The target is the iron-sulfur cluster assembly protein CyaY.

Target sequence: MNDSEFHLLADGLMQALEEALDACQSDADIDCETNGGVMTLSFENGSKIVINRQEPLHQIWLATRAGGYHFDYRNGQWRCSRSGVPLPQVLNEACSAQAGIPVTLDL

Starting nanobody, numbered sequentially along the chain: EVQLVESGGGLVQPGGSLRLSCAASGFTIVILGNIGWVRRAPGKGEELVARIHPVFGTTSYADSVKGRFTISADISKNTAYLQMNSLRVEDTAVYYCARFRYLKETGGLVPDYWGQGTLVTVSS

Computed backbone of the complex, before any changes:
Amino acid sequence: MNDSEFHLLADGLMQALEEALDACQSDADIDCETNGGVMTLSFENGSKIVINRQEPLHQIWLATRAGGYHFDYRNGQWRCSRSGVPLPQVLNEACSAQAGIPVTLDL
Amino acid sequence: EVQLVESGGGLVQPGGSLRLSCAASGFTIVILGNIGWVRRAPGKGEELVARIHPVFGTTSYADSVKGRFTISADISKNTAYLQMNSLRVEDTAVYYCARFRYLKETGGLVPDYWGQGTLVTVSS
Repeated sequence: MNDSEFHLLADGLMQALEEALDACQSDADIDCETNGGVMTLSFENGSKIVINRQEPLHQIWLATRAGGYHFDYRNGQWRCSRSGVPLPQVLNEACSAQAGIPVTLDL
Repeated sequence: EVQLVESGGGLVQPGGSLRLSCAASGFTIVILGNIGWVRRAPGKGEELVARIHPVFGTTSYADSVKGRFTISADISKNTAYLQMNSLRVEDTAVYYCARFRYLKETGGLVPDYWGQGTLVTVSS
């Protein structure tokens, strides 16, 4: 994957996350703020999830209360470099844990 | 301007296979987001057949086609594909490629861009 392909995919990912949060049917109160290519989700209990792009590595990084995750784009999916778990699964689990109620982003 | 151009329709016998293509122009399919197919059969309403999000690789299918149809995307060709296997007479329809947006009010996907359609006829 070259730099241009990464920029396109990362831009698409950030746009898709914003759209999914706007359309989310959950009762959870999640504030989304994007600044300088970094997205921060803030939860009512004061915890946060941070999503950022690591341009030199062609990775998306996710910092959650449960830990940090690094995702590579492989075979049409963003997968955790260590576990292979897809990004939507990790994010939905982290959002649900930090919201204290079920959250399913339609990704 | 977004344009979606379908191809790959035709006449096929029951049990046969076809692959539909949807070539996008104007925007990349990564930016378009959810893309897929809606079909319209004579005397029936529209049915969302299959959807893929090219960024995440997530898919959904109508119950009537699960296990038989497979949707995919090729970002480098800016094209989505619908592989239709084990075709049945009831799959006969015009298949429209569409881009979908979630509506918060319904929680459902609705088409906001779509093509001219390609006819699939399954007949002996």

All structures and changes in binding described here are computed, not measured.

## Trial 1: Arg51

Methionine in place of the binder's Arg51 is predicted to weaken binding greatly, so the starting design remains the baseline. This CDR2 arginine only grazes target Leu107, which does little to explain the loss. The variant cannot be placed reliably on the target.

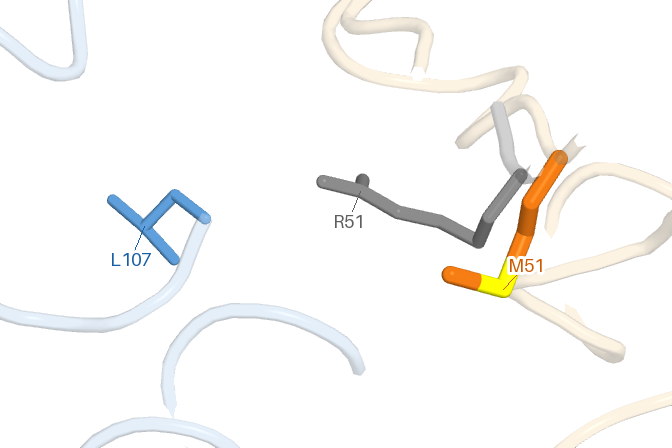
Methionine in place of Arg51 near target Leu107, with the old side chain gray, the new one orange and target residues blue. In every panel, a dashed line is a polar contact in that particular model; the text goes by what most predictions agree on, which may be fewer bonds.

## Trial 2: Tyr102

Leucine in place of Tyr102 in CDR3 is predicted to boost binding and joins the baseline. Both side chains rest against target Ala23 and Asp106, while binder Lys104 moves from target Ala23 to a salt bridge with Asp22. A more compact residue may help the loop settle.

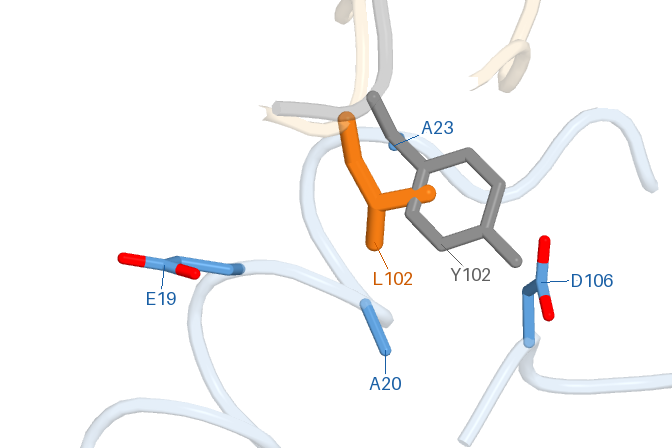
Leucine in place of Tyr102, with target Glu19, Ala20, Ala23 and Asp106.

## Trial 3: Leu32

With proline in place of Leu32 in CDR1, computed binding goes up, and the edit is kept. Leucine has no stable target contact, whereas proline brushes Glu19. Binder Val55 gains a backbone hydrogen bond to target Trp78, though binder Ile31 loses one to target Gln15. Proline restricts the backbone, so the benefit may lie in loop shape.

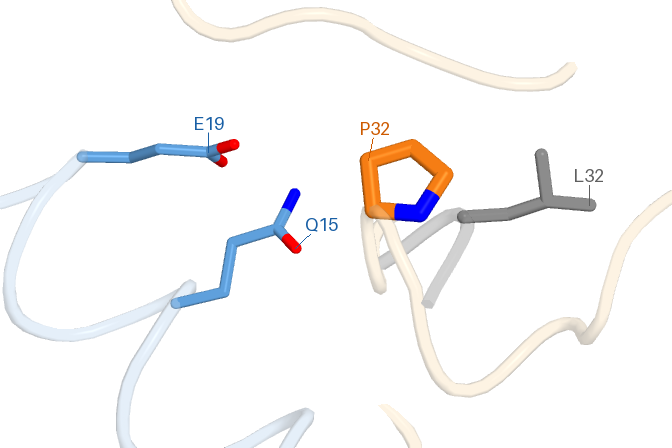
Proline in place of Leu32, with target Gln15 and Glu19.

## Trial 4: His53 and Phe56

Tryptophan in place of His53 and leucine in place of Phe56, both in CDR2, are predicted to diminish binding sharply and are dropped. In the baseline, Phe56 nestles among target Leu13, Ala16, Pro88 and Leu107, and His53 skims the same hydrophobic patch. The variant has no dependable bound model. Crowding by tryptophan and poorer filling by leucine are both plausible causes.

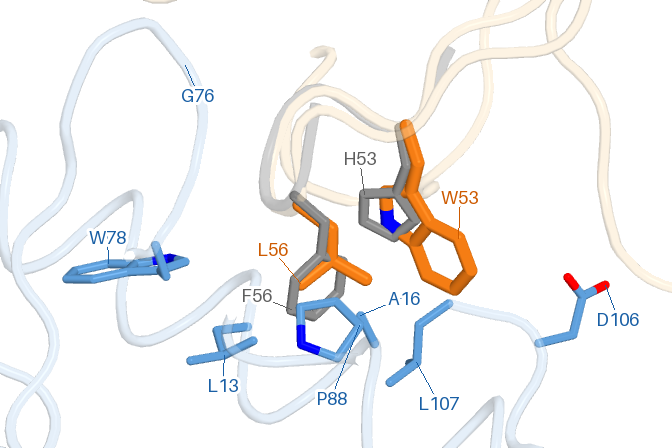
Tryptophan in place of His53 and leucine in place of Phe56, with target residues including Leu13, Ala16, Pro88 and Leu107.

## Trial 5: Lys104

Tyrosine in place of Lys104 sends computed binding far down, and the baseline stands. This CDR3 lysine lies against target Asp22 and makes a backbone hydrogen bond to Gln25. Losing a flexible, positive side chain beside an acidic residue may be the problem, but there is no trustworthy complex to inspect.

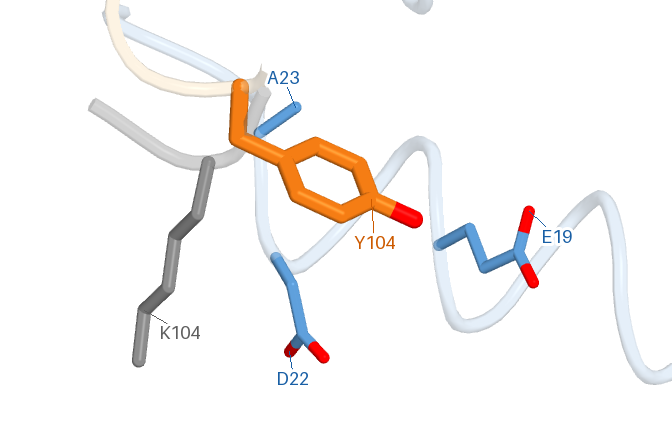
Tyrosine in place of Lys104, with target Glu19, Asp22 and Ala23.

## Trial 6: Ile31

Glycine in place of Ile31 is predicted to strengthen binding and is carried forward. Isoleucine presses on target Asp11 and Gly12, while glycine only lightly meets Gly12 and Ala16. The gains come next door: binder Pro32 settles onto target Gln15 and Glu19, and binder Gly33 forms a backbone hydrogen bond to that glutamate. Removing the side chain probably lets CDR1 sit closer to the helix, although binder Val55 loses its bond to target Trp78.

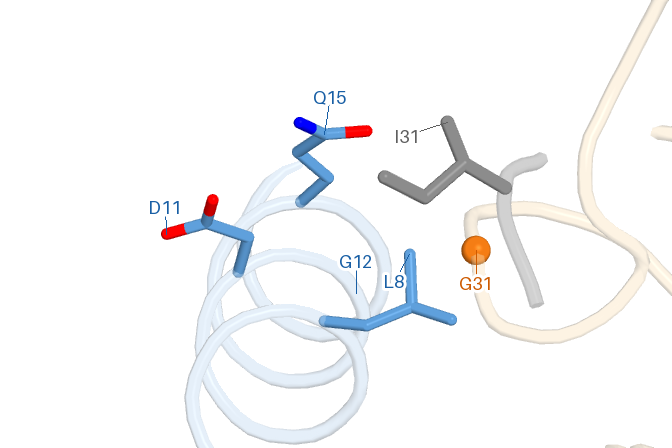
Glycine in place of Ile31, with target Leu8, Asp11, Gly12 and Gln15.

## Trial 7: Arg101

Tyrosine in place of Arg101 in CDR3 is predicted to weaken binding severely, so arginine stays. It lies along target Glu19 and forms a salt bridge that neutral tyrosine cannot reproduce. The variant yields no reliable binding arrangement, which suggests that this charge pair is an anchor.

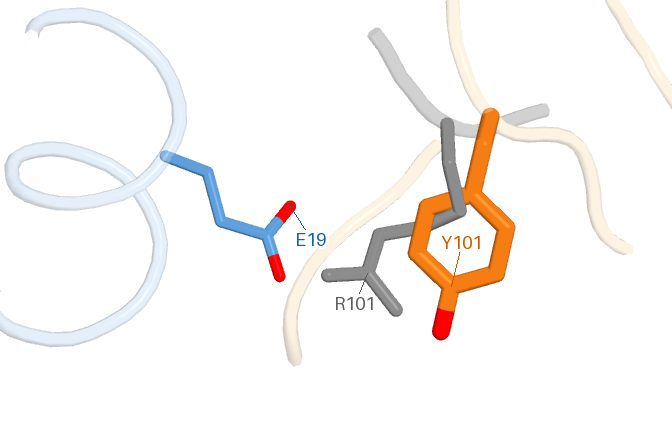
Tyrosine in place of Arg101, with target Glu19.

## Trial 8: Asn34 and Asp112

Phenylalanine in place of Asn34 in CDR1 and glutamine in place of Asp112 in CDR3 are together predicted to boost binding, and both enter the baseline. Unlike asparagine, the ring makes steady contact with the target's last residues, Asp106 and Leu107. Binder Arg51 gains a salt bridge to target Asp106, and binder Glu105 and Gly107 pair backbone to backbone with target Asp22 and Ala23, respectively. Position 112 has no lasting target contact before or after, but its charge changes, so neither edit can take sole credit.

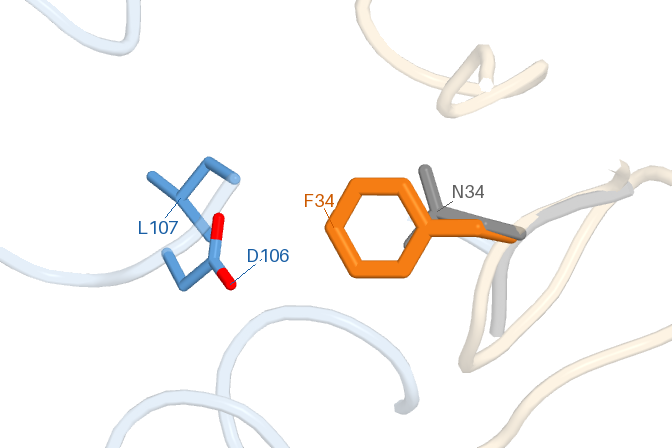
Phenylalanine in place of Asn34, with target Asp106 and Leu107.

## Trial 9: Gly31 and Glu105

With threonine in place of Gly31 and histidine in place of Glu105, computed binding goes down, and neither is kept. Threonine loses glycine's light touch on target Gly12 and Ala16, while histidine preserves CDR3's backbone bond to target Asp22. A side chain at 31 may again be unwelcome, but the histidine could also be responsible.

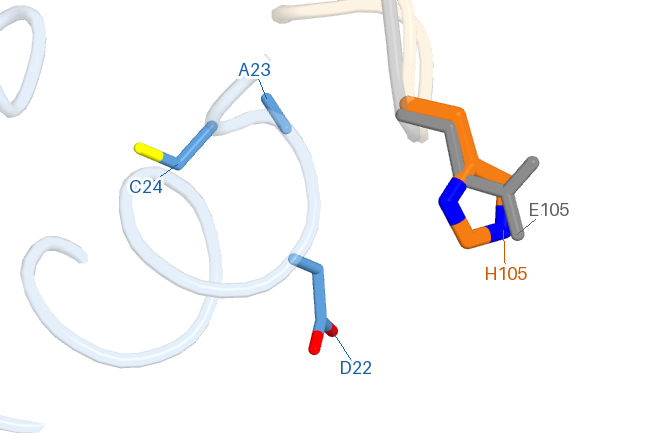
Histidine in place of Glu105, with target Asp22, Ala23 and Cys24.

## Trial 10: Leu102

Phenylalanine in place of Leu102 is predicted to diminish binding, leaving the baseline unchanged. The ring keeps contact with target Glu19 and Ala23 but trades Asp106 for Asp22. Binder Gly33, Glu105 and Gly107 all lose backbone hydrogen bonds to the target. As with the original tyrosine, an aromatic ring seems too bulky here.

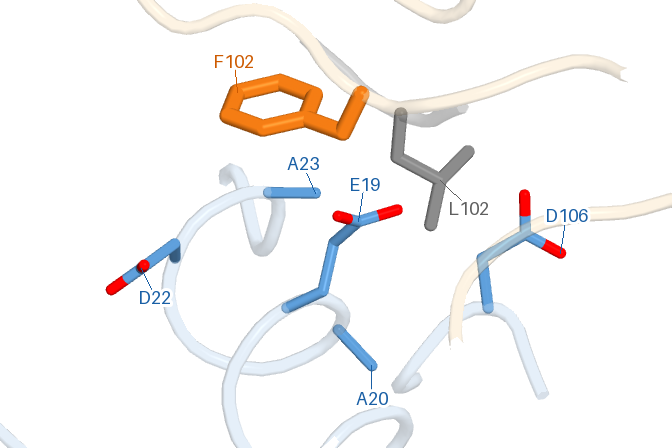
Phenylalanine in place of Leu102, with target Glu19, Ala20, Asp22, Ala23 and Asp106.

## Trial 11: Phe34 and Val55

With tyrosine in place of both Phe34 and Val55, computed binding goes down steeply, and the pair is discarded. In the baseline, Val55 in CDR2 fits against target Gly12 and Leu13, where a large ring may lack room. The added hydroxyl at 34 could also disturb packing against target Asp106 and Leu107. No convincing complex emerges to distinguish these explanations.

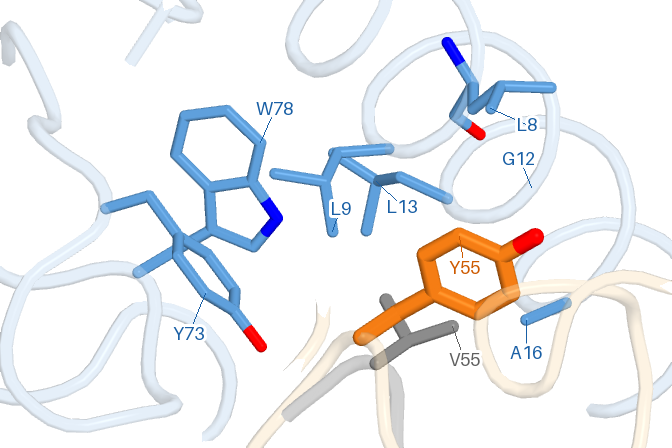
Tyrosine in place of Val55, with target residues including Gly12, Leu13, Tyr73 and Trp78.

## Trial 12: Gly57

Phenylalanine in place of Gly57 in CDR2 is predicted to weaken binding and is not retained. Glycine hydrogen bonds backbone to backbone with target Gly76, whereas phenylalanine merely leans on it. Binder Phe56 also loses contact with target Ala16. The close approach of these loops probably depends on glycine's small size or flexibility.

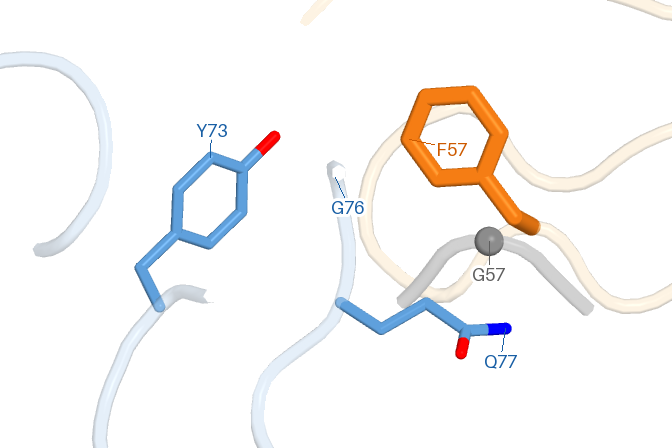
Phenylalanine in place of Gly57, with target Tyr73, Gly76 and Gln77.

## Trial 13: Pro32

Serine in place of Pro32 brings computed binding down, so proline remains. Its packing against target Gln15 and Glu19 disappears, as does the bond from binder Gly33 to that glutamate. Leucine and serine both fare worse than proline, supporting the idea that its ring shapes CDR1 to fit the helix.

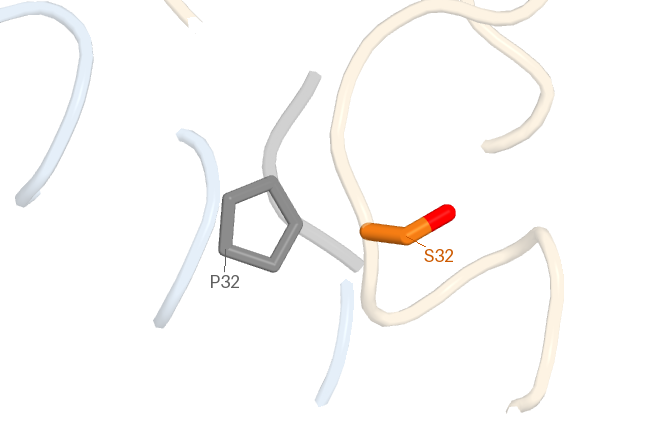
Serine in place of Pro32, with the old binder laid onto the new pose and no target residue near enough to draw.

## Trial 14: Leu102

Arginine in place of Leu102 is predicted to diminish binding, and the baseline holds. Arginine adds a salt bridge to target Asp106 but gives up leucine's contacts with Glu19. CDR3 also loses its backbone bonds to target Asp22 and Ala23. The new charge pair apparently cannot repay the cost of fitting a longer side chain.

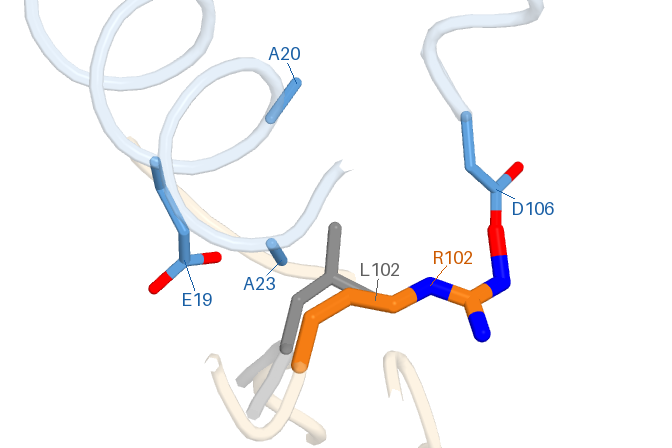
Arginine in place of Leu102, with target Glu19, Ala20, Ala23 and Asp106.

## Trial 15: Val30

With tryptophan in place of Val30 in CDR1, computed binding goes down, so valine is kept. Valine makes hydrophobic contact with target Leu8 and Leu9, while tryptophan only grazes Gly12. Binder Gly57 also loses its bond to target Gly76, suggesting that the bulky ring shifts the binder.

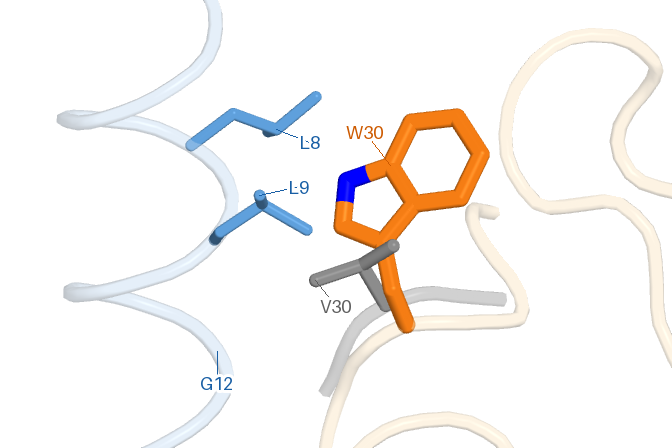
Tryptophan in place of Val30, with target Leu8, Leu9 and Gly12.

## Trial 16: Phe34

Lysine in place of Phe34 leaves computed binding about level, and the baseline keeps phenylalanine. Packing against target Asp106 and Leu107 gives way to a salt bridge with Asp106, while binder Arg51 loses its own bridge there. CDR3 exchanges backbone bonds to target Asp22 and Ala23 for one to Gln25. The gains and losses appear to cancel.

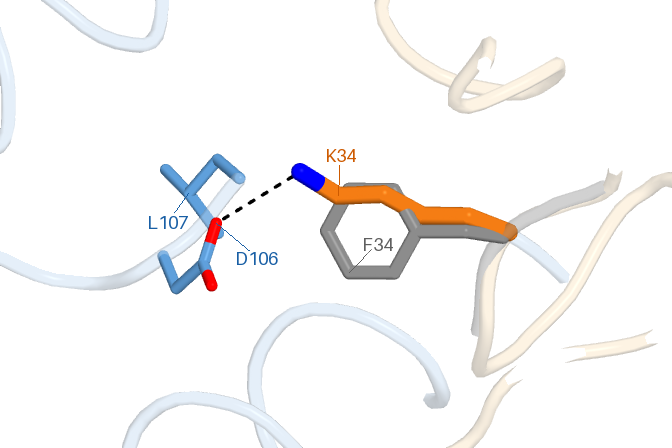
Lysine in place of Phe34, with target Asp106 and Leu107.

## Trial 17: His53

Phenylalanine in place of His53 is predicted to weaken binding and is set aside. It keeps histidine's contact with target Leu107 and adds Ala16. However, binder Phe34 comes off that leucine, and CDR3 loses its backbone bonds to target Asp22 and Ala23. The two phenyl rings may compete for space.

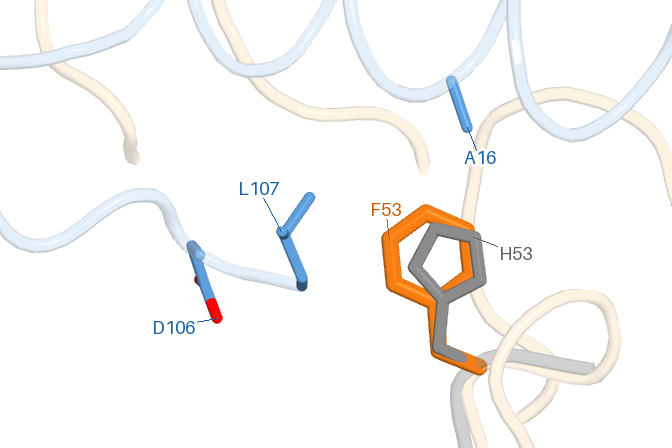
Phenylalanine in place of His53, with target Ala16, Asp106 and Leu107.

## Trial 18: His53

Valine in place of His53 is predicted to diminish binding, so histidine stays. Valine still touches target Leu107, but binder Phe34 loses target Asp106 and Leu107, and binder Phe56 loses target Ala16. Since larger and smaller hydrophobic residues both fall short, histidine's shape or polarity may help position its neighbours.

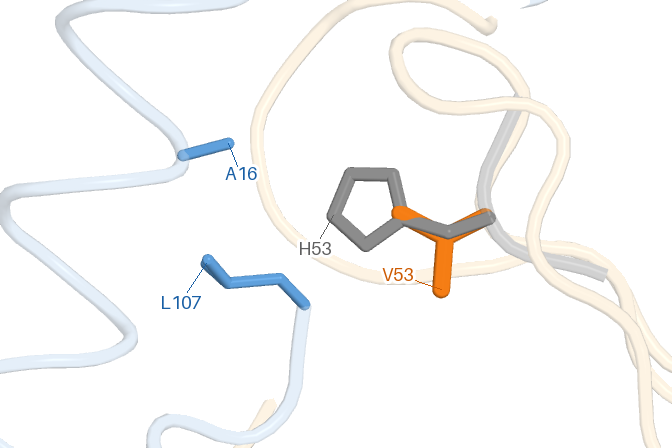
Valine in place of His53, with target Ala16 and Leu107.

## What the predictions favor

The best design is the one from trial 8, predicted to bind far more strongly than the start. It carries Gly31, Pro32, Phe34, Leu102 and Gln112, and its interface is modelled with confidence.

Final sequence: EVQLVESGGGLVQPGGSLRLSCAASGFTIVGPGFIGWVRRAPGKGEELVARIHPVFGTTSYADSVKGRFTISADISKNTAYLQMNSLRVEDTAVYYCARFRLLKETGGLVPQYWGQGTLVTVSS

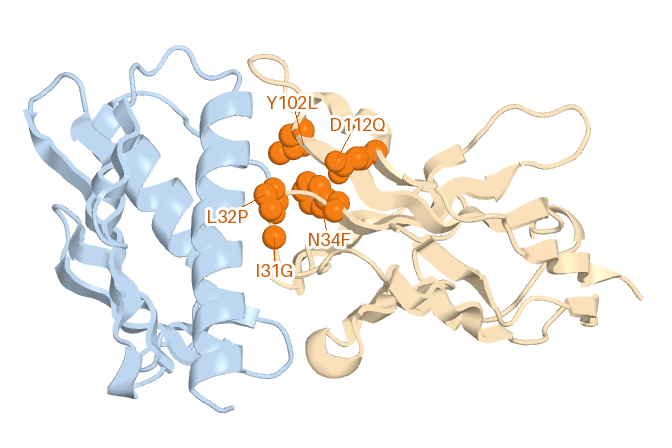
The whole final complex, with the target pale blue, the binder pale orange and side chains that differ from the start as orange spheres.

The predictions favor closely fitted hydrophobic contacts along the target's first helix: binder Val30 against target Leu8 and Leu9, binder Val55 against target Gly12 and Leu13, and binder Phe56 in the patch formed by target Leu13, Ala16, Leu17, Pro88 and Leu107. Framework Ile75 adds contact with target Leu9 and Tyr73. In the binder's loops, glycine at 31 and 57, proline at 32 and leucine at 102 appear to let the backbone approach and form hydrogen bonds.

The target's acidic Glu19, Asp22 and Asp106 are predicted to prefer positive partners, here binder Arg101, Lys104 and Arg51, respectively. Near the target's C-terminus, histidine does best at binder position 53, while 34 accepts phenylalanine or lysine. The models argue against removing those three positive charges, adding bulk at 30, 57 or 102, or replacing Pro32 with a more flexible residue.